Q: The target is [ribosomal protein bS18]-alanine N-acetyltransferase from an Oscillospiraceae bacterium.

Target sequence: MIIRKMTADHIKYAAEIEKECFVHPWSEQSLQGEMTKENSVFLMAFEDEKPVGYVGLSVVLDEGYMGNLAVLCDYRRQGIGKALMDELLEECRKLDLAFATLEVRESNTPAVKLYKGLGFEEIGRRRDYYKEPLEDALLLTKYFKEI

Starting minibinder: SRPELLALDLDNPEEVAIRILERLERFRRQGIRPTPRQLRQARRWQRAFEHKNEEIREAFEYLLGGQ

In silico complex, binder last:
Amino acid sequence: MIIRKMTADHIKYAAEIEKECFVHPWSEQSLQGEMTKENSVFLMAFEDEKPVGYVGLSVVLDEGYMGNLAVLCDYRRQGIGKALMDELLEECRKLDLAFATLEVRESNTPAVKLYKGLGFEEIGRRRDYYKEPLEDALLLTKYFKEI
Amino acid sequence: SRPELLALDLDNPEEVAIRILERLERFRRQGIRPTPRQLRQARRWQRAFEHKNEEIREAFEYLLGGQ
Repeated sequence: MIIRKMTADHIKYAAEIEKECFVHPWSEQSLQGEMTKENSVFLMAFEDEKPVGYVGLSVVLDEGYMGNLAVLCDYRRQGIGKALMDELLEECRKLDLAFATLEVRESNTPAVKLYKGLGFEEIGRRRDYYKEPLEDALLLTKYFKEI
Repeated sequence: SRPELLALDLDNPEEVAIRILERLERFRRQGIRPTPRQLRQARRWQRAFEHKNEEIREAFEYLLGGQ
């Protein structure tokens, strides 16, 4: 398993992963727009040259706003999500961020356990944030500096 | 918890600009200088609002144009 920063050639792979993982996937155009921002971090995981997962984060000054963490169904529970997050958090430290924050379905127990195991803390909840099905989001935040 | 303090719609340019202004003001109050990367981001957003939303334009001018 190899993790690399995403390039333009990888956008189509991220879009394909999105379609498998999410009811409302991002388009290639939206992924392109986010990747080309100076203040973004996008990482892709490869297994035997196959793109199998990705994670993205947008930076606003010293704050990190994580987007999707996605791993293809057949490749889950193999430590790929944790490896992507470990590399993302290292990039956050290089950028001297105050925190990284994310939203996650409250029913997504594997993701919630992963994030909490990495030091993310529940700081709130957004009611009915997700659609199809309707569900609350947990707001999880990892602080890199004093609170 | 403070759930709505960290809720930011990245697809809403005015919300992002306001968040940048809030962080710049906090840096100023705390005596923290923004890094070159952070200044480039802030100035790019300042330029994006040069001809939009007078209040946002003026806030950027106050926080970045005071040199």

A: All structures and changes in binding here come from computer predictions, not laboratory measurements.

Q: The first step combines L10I, R37F, R40L and R44Y. The binder's loop residue Leu10 grazes the target's Ser58, Val60 and Tyr65. In helix 2, Arg37 hydrogen-bonds to the target's Asn39 and the backbone of Leu61 and Leu95, while Arg40 and Arg44 form salt bridges with its Glu38. What happens?

A: The modelled interaction gets much weaker, with no reliable placement of the binder. Losing so much positive charge near Glu38 may contribute, but no mutation is isolated.

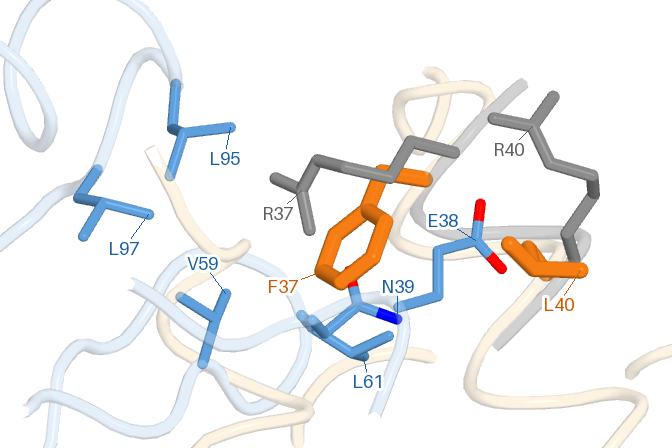
R37F and R40L overlaid on the earlier pose near Glu38, Asn39 and Leu61, with old side chains gray, new ones orange and target residues blue. Here and below, any dashes link polar atoms that lie close in one sampled model; the text counts only contacts that most of the models share.

Q: What about Q30A? Gln30, in binder helix 1, has no consistent contact with the target.

A: The modelled interaction weakens sharply and the pose becomes uncertain. The contacts don't explain why.

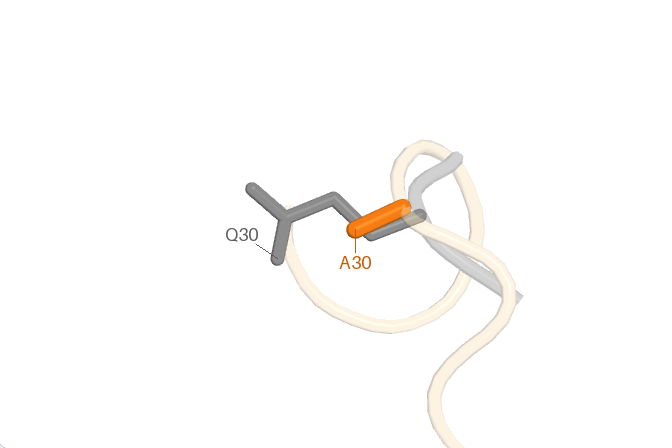
Q30A overlaid on the earlier pose, with no target residue near enough to draw.

Q: And L5P? Leu5, in the binder's opening loop, has no lasting target contact.

A: The modelled interaction gets stronger, so this becomes the template. The pose shifts, and Pro5 nestles against the target's Phe99, Thr101, Ile123, Thr141 and Tyr143. The binder's Arg2 also reaches Tyr143, and its Pro3 meets Phe99. Proline's rigid, nonpolar ring probably steadies the loop against this largely hydrophobic strand surface.

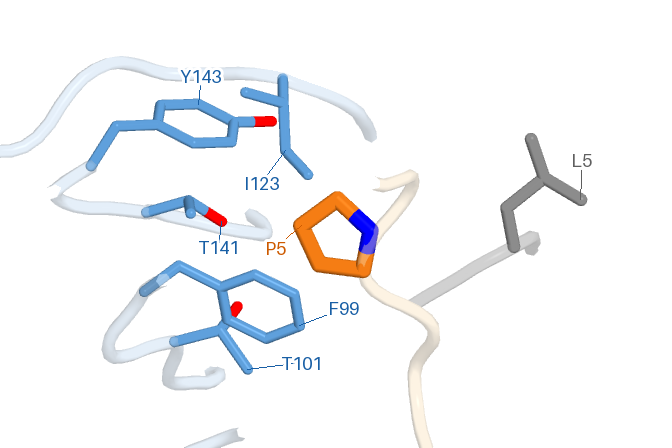
L5P, with the old binder overlaid on the new pose, beside Phe99, Thr101, Ile123, Thr141 and Tyr143.

Q: How does Q30A fare on this template, where Gln30 still has no regular partner?

A: Again the modelled interaction is much weaker. Ala30 finds no partner either. The binder's Pro3 and Ile32 reach the target's Ile147, and its Arg19 loses a hydrogen bond to the target's Tyr65, but the cause is unclear.

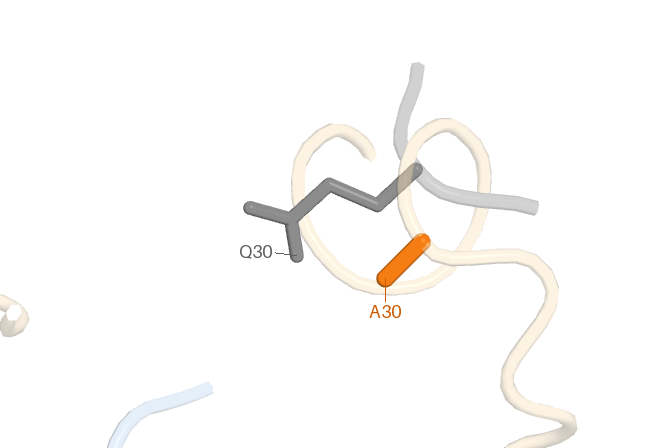
Q30A, with no target residue within drawing range.

Q: Next come R2W, L6I, A7R and N12H, all in the opening loop. Arg2 pairs with the target's Glu121 and touches Tyr143, Leu6 brushes its Tyr65, Thr101 and Glu103, and Ala7 rests on its Arg126 and Leu139. Asn12 has no steady partner.

A: The modelled interaction gets weaker and the pose moves. Trp2 and His12 have no stable contacts, Ile6 meets the target's Met66, and Pro5 leaves its Thr101. Arg7 sits against the target's Arg126, so charge repulsion may add to the lost salt bridge.

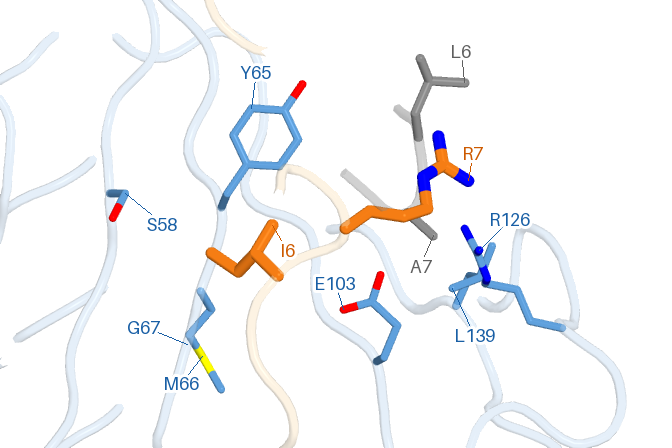
A7R and L6I near Tyr65, Met66, Glu103, Arg126 and Leu139.

Q: What does I20M do? Ile20, in binder helix 1, lies against the target's Val60 and Leu61.

A: It weakens the modelled interaction. Met20 touches the same residues, so the contacts give no clear reason, though a flexible chain may fit less snugly than branched isoleucine.

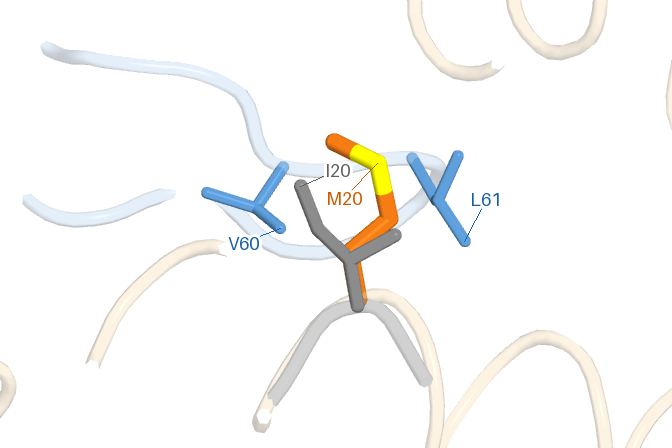
I20M beside Val60 and Leu61.

Q: Now take P3M, I20W, L24F and F27R. The loop's Pro3 touches the target's Phe99 and makes a backbone hydrogen bond to Tyr143. Along helix 1, Ile20 meets the target's Val60 and Leu61, Leu24 its Leu61, and Phe27 its Asp62.

A: The result is a far weaker modelled interaction, without a dependable pose. Larger rings might crowd the target's Leu61, though any of these mutations could be responsible.

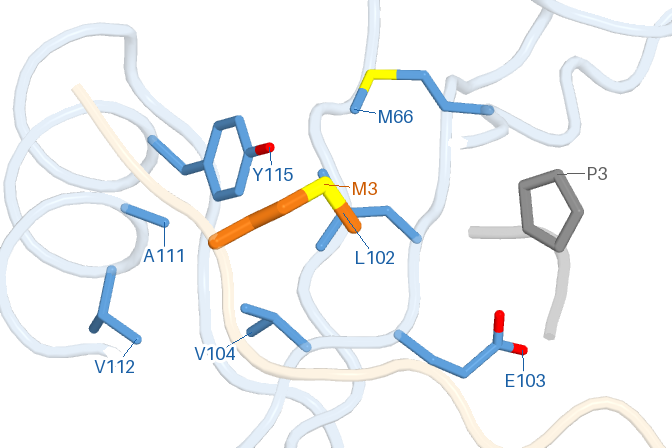
P3M overlaid on the earlier pose, with Met66, Leu102, Glu103 and Val104 among the target residues drawn.

Q: What about A7H, where the loop's Ala7 contacts the target's Arg126 and Leu139?

A: The modelled interaction is about the same, and the template stays. His7 hydrogen-bonds to the target's Glu103 and touches Arg126 and Tyr129, but Pro5 loses the target's Phe99, Thr101 and Thr141. Gains and losses may cancel.

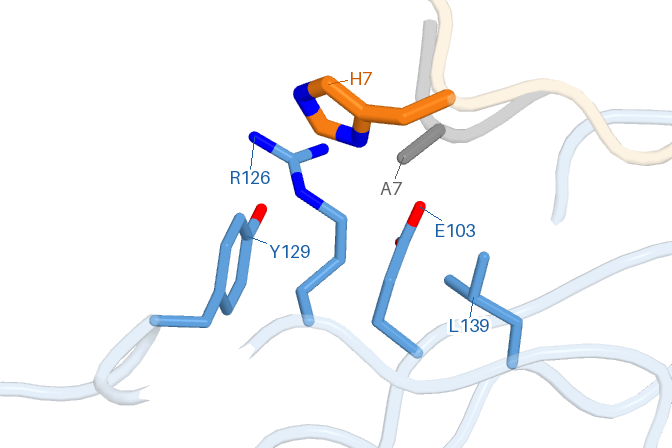
A7H among Glu103, Arg126, Tyr129 and Leu139.

Q: Another step joins A7F, L8F, R19S and R40I. In the loop, Ala7 meets the target's Arg126 and Leu139, and Leu8 its Tyr65. Helix 1's Arg19 bonds with the target's Glu63 and Tyr65, and helix 2's Arg40 pairs with its Glu38.

A: No trustworthy pose emerges, and the modelled interaction is much weaker. Serine and isoleucine cannot make the arginines' salt bridges, which plausibly matters, as might the loop's added bulk.

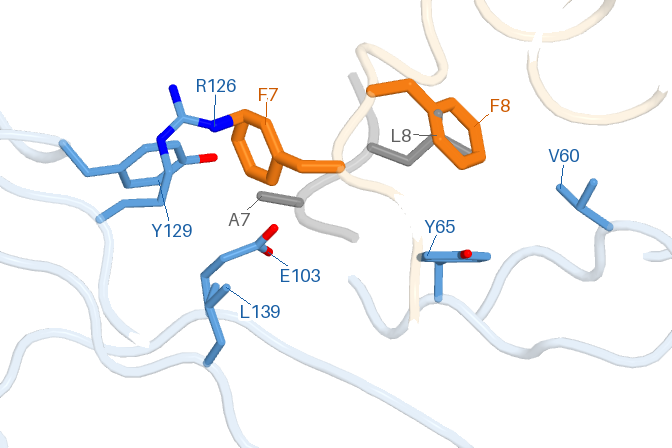
A7F and L8F near Val60, Tyr65, Arg126 and Leu139.

Q: And D11L, R37F, Q38W and A48N? The loop's Asp11 skims the target's Trp26. In helix 2, Arg37 touches the target's Glu38 and hydrogen-bonds to Asn39 and the Leu61 backbone, Gln38 leans on its Leu61, and Ala48 has no regular contact.

A: The modelled interaction gets far weaker, leaving the binder's position unresolved. Phenylalanine cannot supply Arg37's hydrogen bonds, but its share of the loss is unknown.

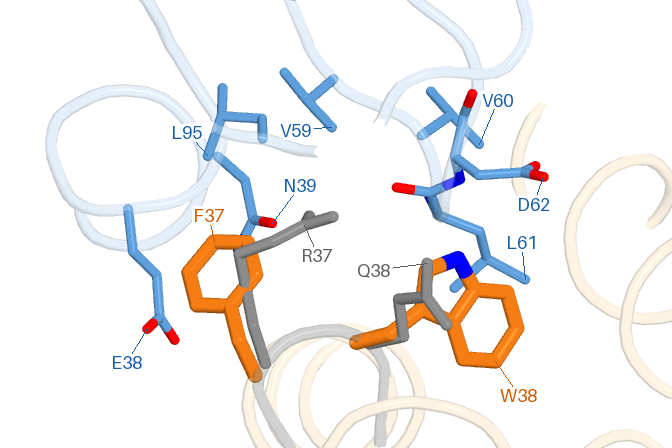
R37F and Q38W overlaid on the earlier pose near Glu38, Asn39, Leu61 and Asp62.

Q: What follows from R23W? Arg23, in binder helix 1, lies on the target's Leu61 and forms a salt bridge with Asp62.

A: A much weaker modelled interaction. Trp23 touches the target's Leu61, Asp62 and Glu63 and hydrogen-bonds to Glu63, but the salt bridge is gone, and the binder's Pro3, Arg19 and Leu24 lose contacts. This acidic loop seems to prefer a positive charge to an aromatic ring.

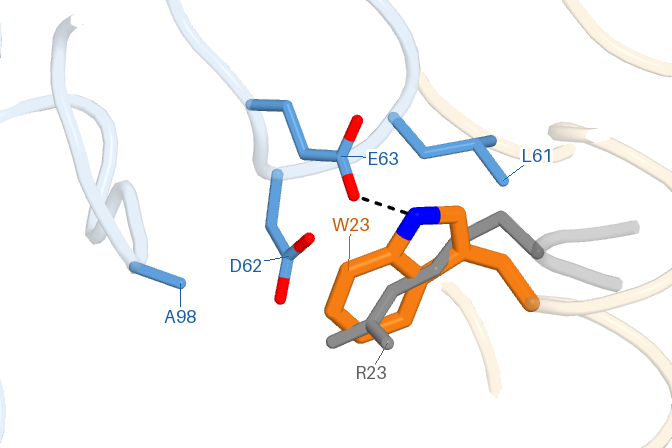
R23W beside Leu61, Asp62 and Glu63.

Q: Consider P3W, L10V, P13M and Q38L. In the loop, Pro3 engages the target's Phe99 and Tyr143, and Leu10 its Ser58 and Tyr65. Pro13 in helix 1 has no steady partner, and Gln38 in helix 2 meets the target's Leu61.

A: The modelled interaction weakens greatly, and no pose is convincing. Replacing prolines may loosen the binder's opening stretch, but that is only a guess.

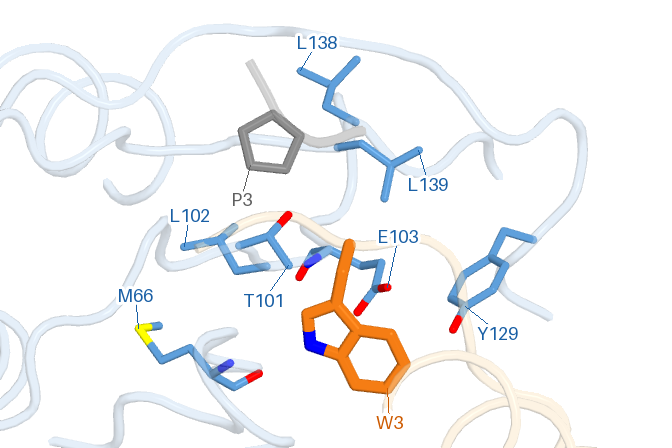
P3W overlaid on the earlier pose, with Met66, Thr101, Leu102 and Glu103 among the target residues drawn.

Q: How about F27Y? Phe27, in binder helix 1, rests against the target's Asp62.

A: The modelled interaction gets weaker. Tyr27 trades that packing for a hydrogen bond to Asp62, which perhaps doesn't repay the cost of drawing polar groups away from water.

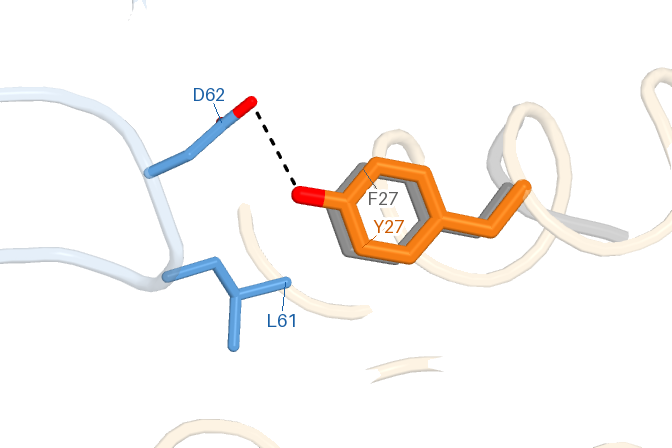
F27Y near Leu61 and Asp62.

Q: Then come L10V, P13F, R19K and R23K. The loop's Leu10 touches the target's Ser58 and Tyr65. In helix 1, Pro13 has no lasting contact, Arg19 bonds with the target's Glu63 and Tyr65, and Arg23 meets its Leu61 and Asp62.

A: Together they weaken the modelled interaction. Val10 keeps the same partners and Phe13 finds none. Both lysines form salt bridges with the target's Glu63, and Lys23 with Asp62 too, but the hydrogen bond to Tyr65 goes. Keeping the charges is evidently not enough in this combination.

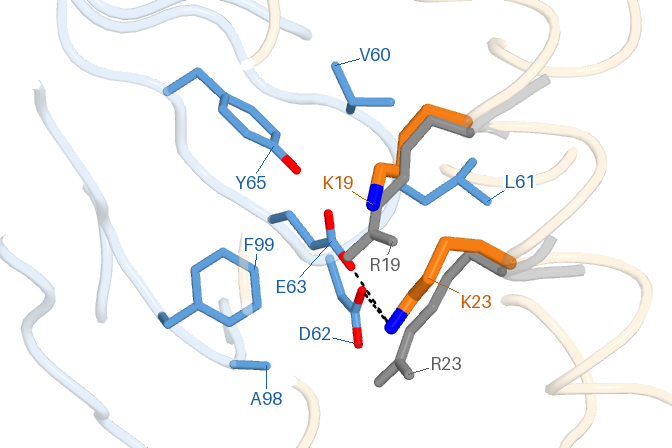
R23K and R19K near Leu61, Asp62, Glu63 and Tyr65.

Q: What does Q41K do? Gln41, in binder helix 2, touches the target's Asn39 and hydrogen-bonds to Glu34 and the backbone of Val59 and Leu61.

A: It makes the modelled interaction much weaker, with no credible pose. Glutamine's amide both donates and accepts hydrogen bonds, which probably suits the exposed backbone, whereas lysine only donates.

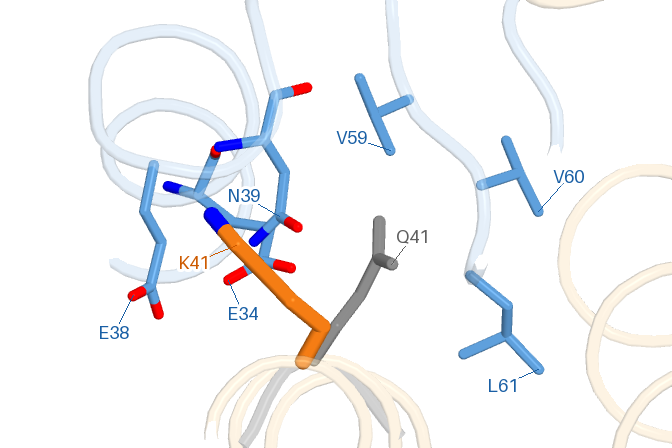
Q41K overlaid on the earlier pose near Glu34, Asn39, Val59 and Leu61.

Q: And R37G? In helix 2, Arg37 lies against the target's Glu38 and hydrogen-bonds to Asn39 and the Leu61 backbone.

A: The modelled interaction becomes weaker. Gly37 holds no contact. The binder's Arg44 picks up the target's Asn39, but its Arg40 loses Glu38 and its Ile20 loses Leu61. Arginine likely anchors this area, and glycine may also loosen the helix.

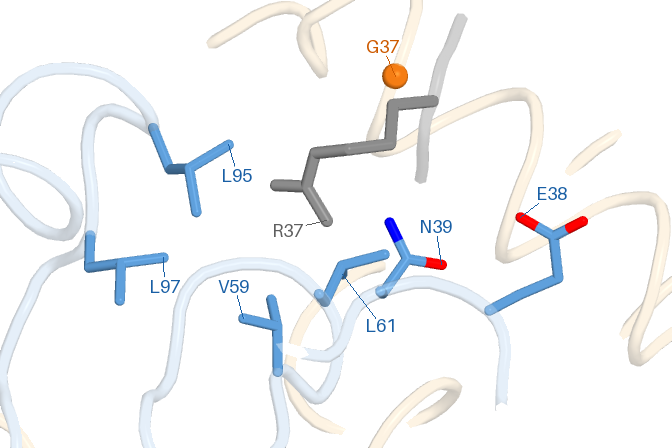
R37G near Glu38, Asn39, Leu61 and Leu95.

Q: What about A7H, F27Y, Q30A and Q38M together? The loop's Ala7 touches the target's Arg126 and Leu139. In helix 1, Phe27 meets its Asp62 and Gln30 has no regular partner, while helix 2's Gln38 lies on its Leu61.

A: The modelled interaction gets stronger, and all four mutations enter the template. His7 rests on the target's Arg126, Tyr27 hydrogen-bonds to its Asp62 and Lys145, and both Tyr27 and Ala30 touch its Ile147. Met38 spans the target's Leu61, Asp62 and Asp96. Individually, A7H makes little difference and F27Y and Q30A weaken the modelled interaction. The gain may therefore come from Met38, never tested alone, or from the mutations jointly fitting around the target's tail.

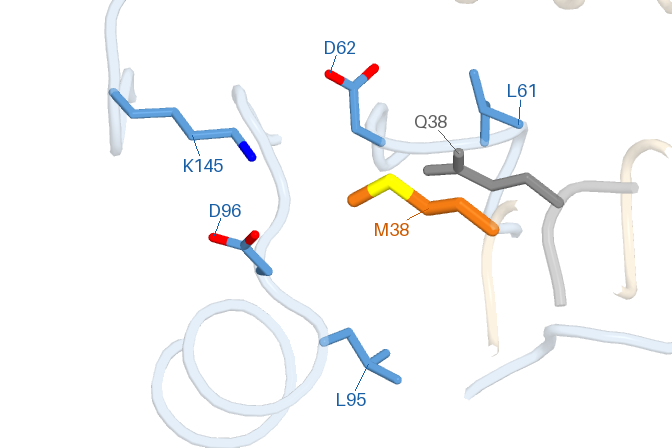
Q38M near Leu61, Asp62, Leu95, Asp96 and Lys145.

Q: How does R23Y fare? In helix 1, Arg23 now forms salt bridges with the target's Asp62 and Glu63, touches Leu61, and hydrogen-bonds to the Ile147 backbone.

A: The modelled interaction is far weaker. Tyr23 lies along the target's Leu61, Asp62 and Glu63 and hydrogen-bonds to Asp62, but makes no salt bridge and misses Ile147. As with tryptophan, a neutral ring appears a poor substitute here.

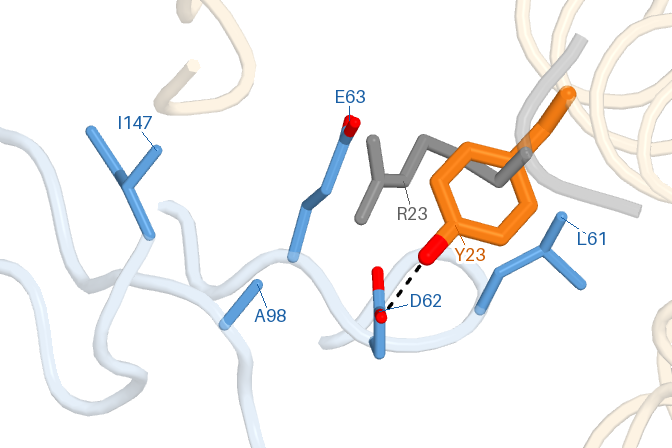
R23Y beside Leu61, Asp62, Glu63 and Ile147.

Q: Which design comes out best overall?

A: The one carrying L5P, A7H, F27Y, Q30A and Q38M. Its interface is confidently predicted, and its modelled interaction is stronger than the starting design's.

Final sequence: SRPEPLHLDLDNPEEVAIRILERLERYRRAGIRPTPRMLRQARRWQRAFEHKNEEIREAFEYLLGGQ

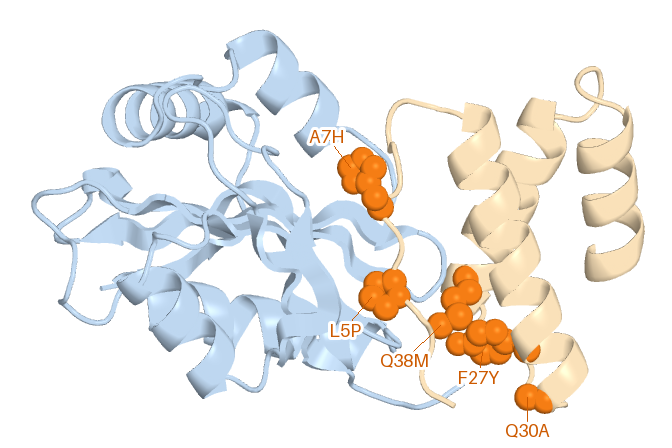
The final complex, with the target pale blue, the binder pale orange and side chains that differ from the start as orange spheres.

Q: What does this target want from a binder?

A: The predictions favor proline at binder position 5, against the target's strand surface around Phe99 and Tyr143. They favor arginine at 23, facing the target's Asp62 and Glu63, and isoleucine over methionine at 20, beside its Val60. Helix 2 does best with Arg37 and Gln41, which hydrogen-bond to the backbone around the target's Leu61. Tyr27 and Ala30 near the target's Ile147, and Met38 on its Leu61, are supported only as a group with His7.

The predictions argue against aromatic rings at 23, glycine at 37, lysine at 41, and F27Y or Q30A alone. More tentatively, since the evidence comes from combined mutations, they favor keeping Pro3 and the arginines at 2, 19, 40 and 44, near the target's acidic residues, and avoiding positive charge at 7, beside its Arg126.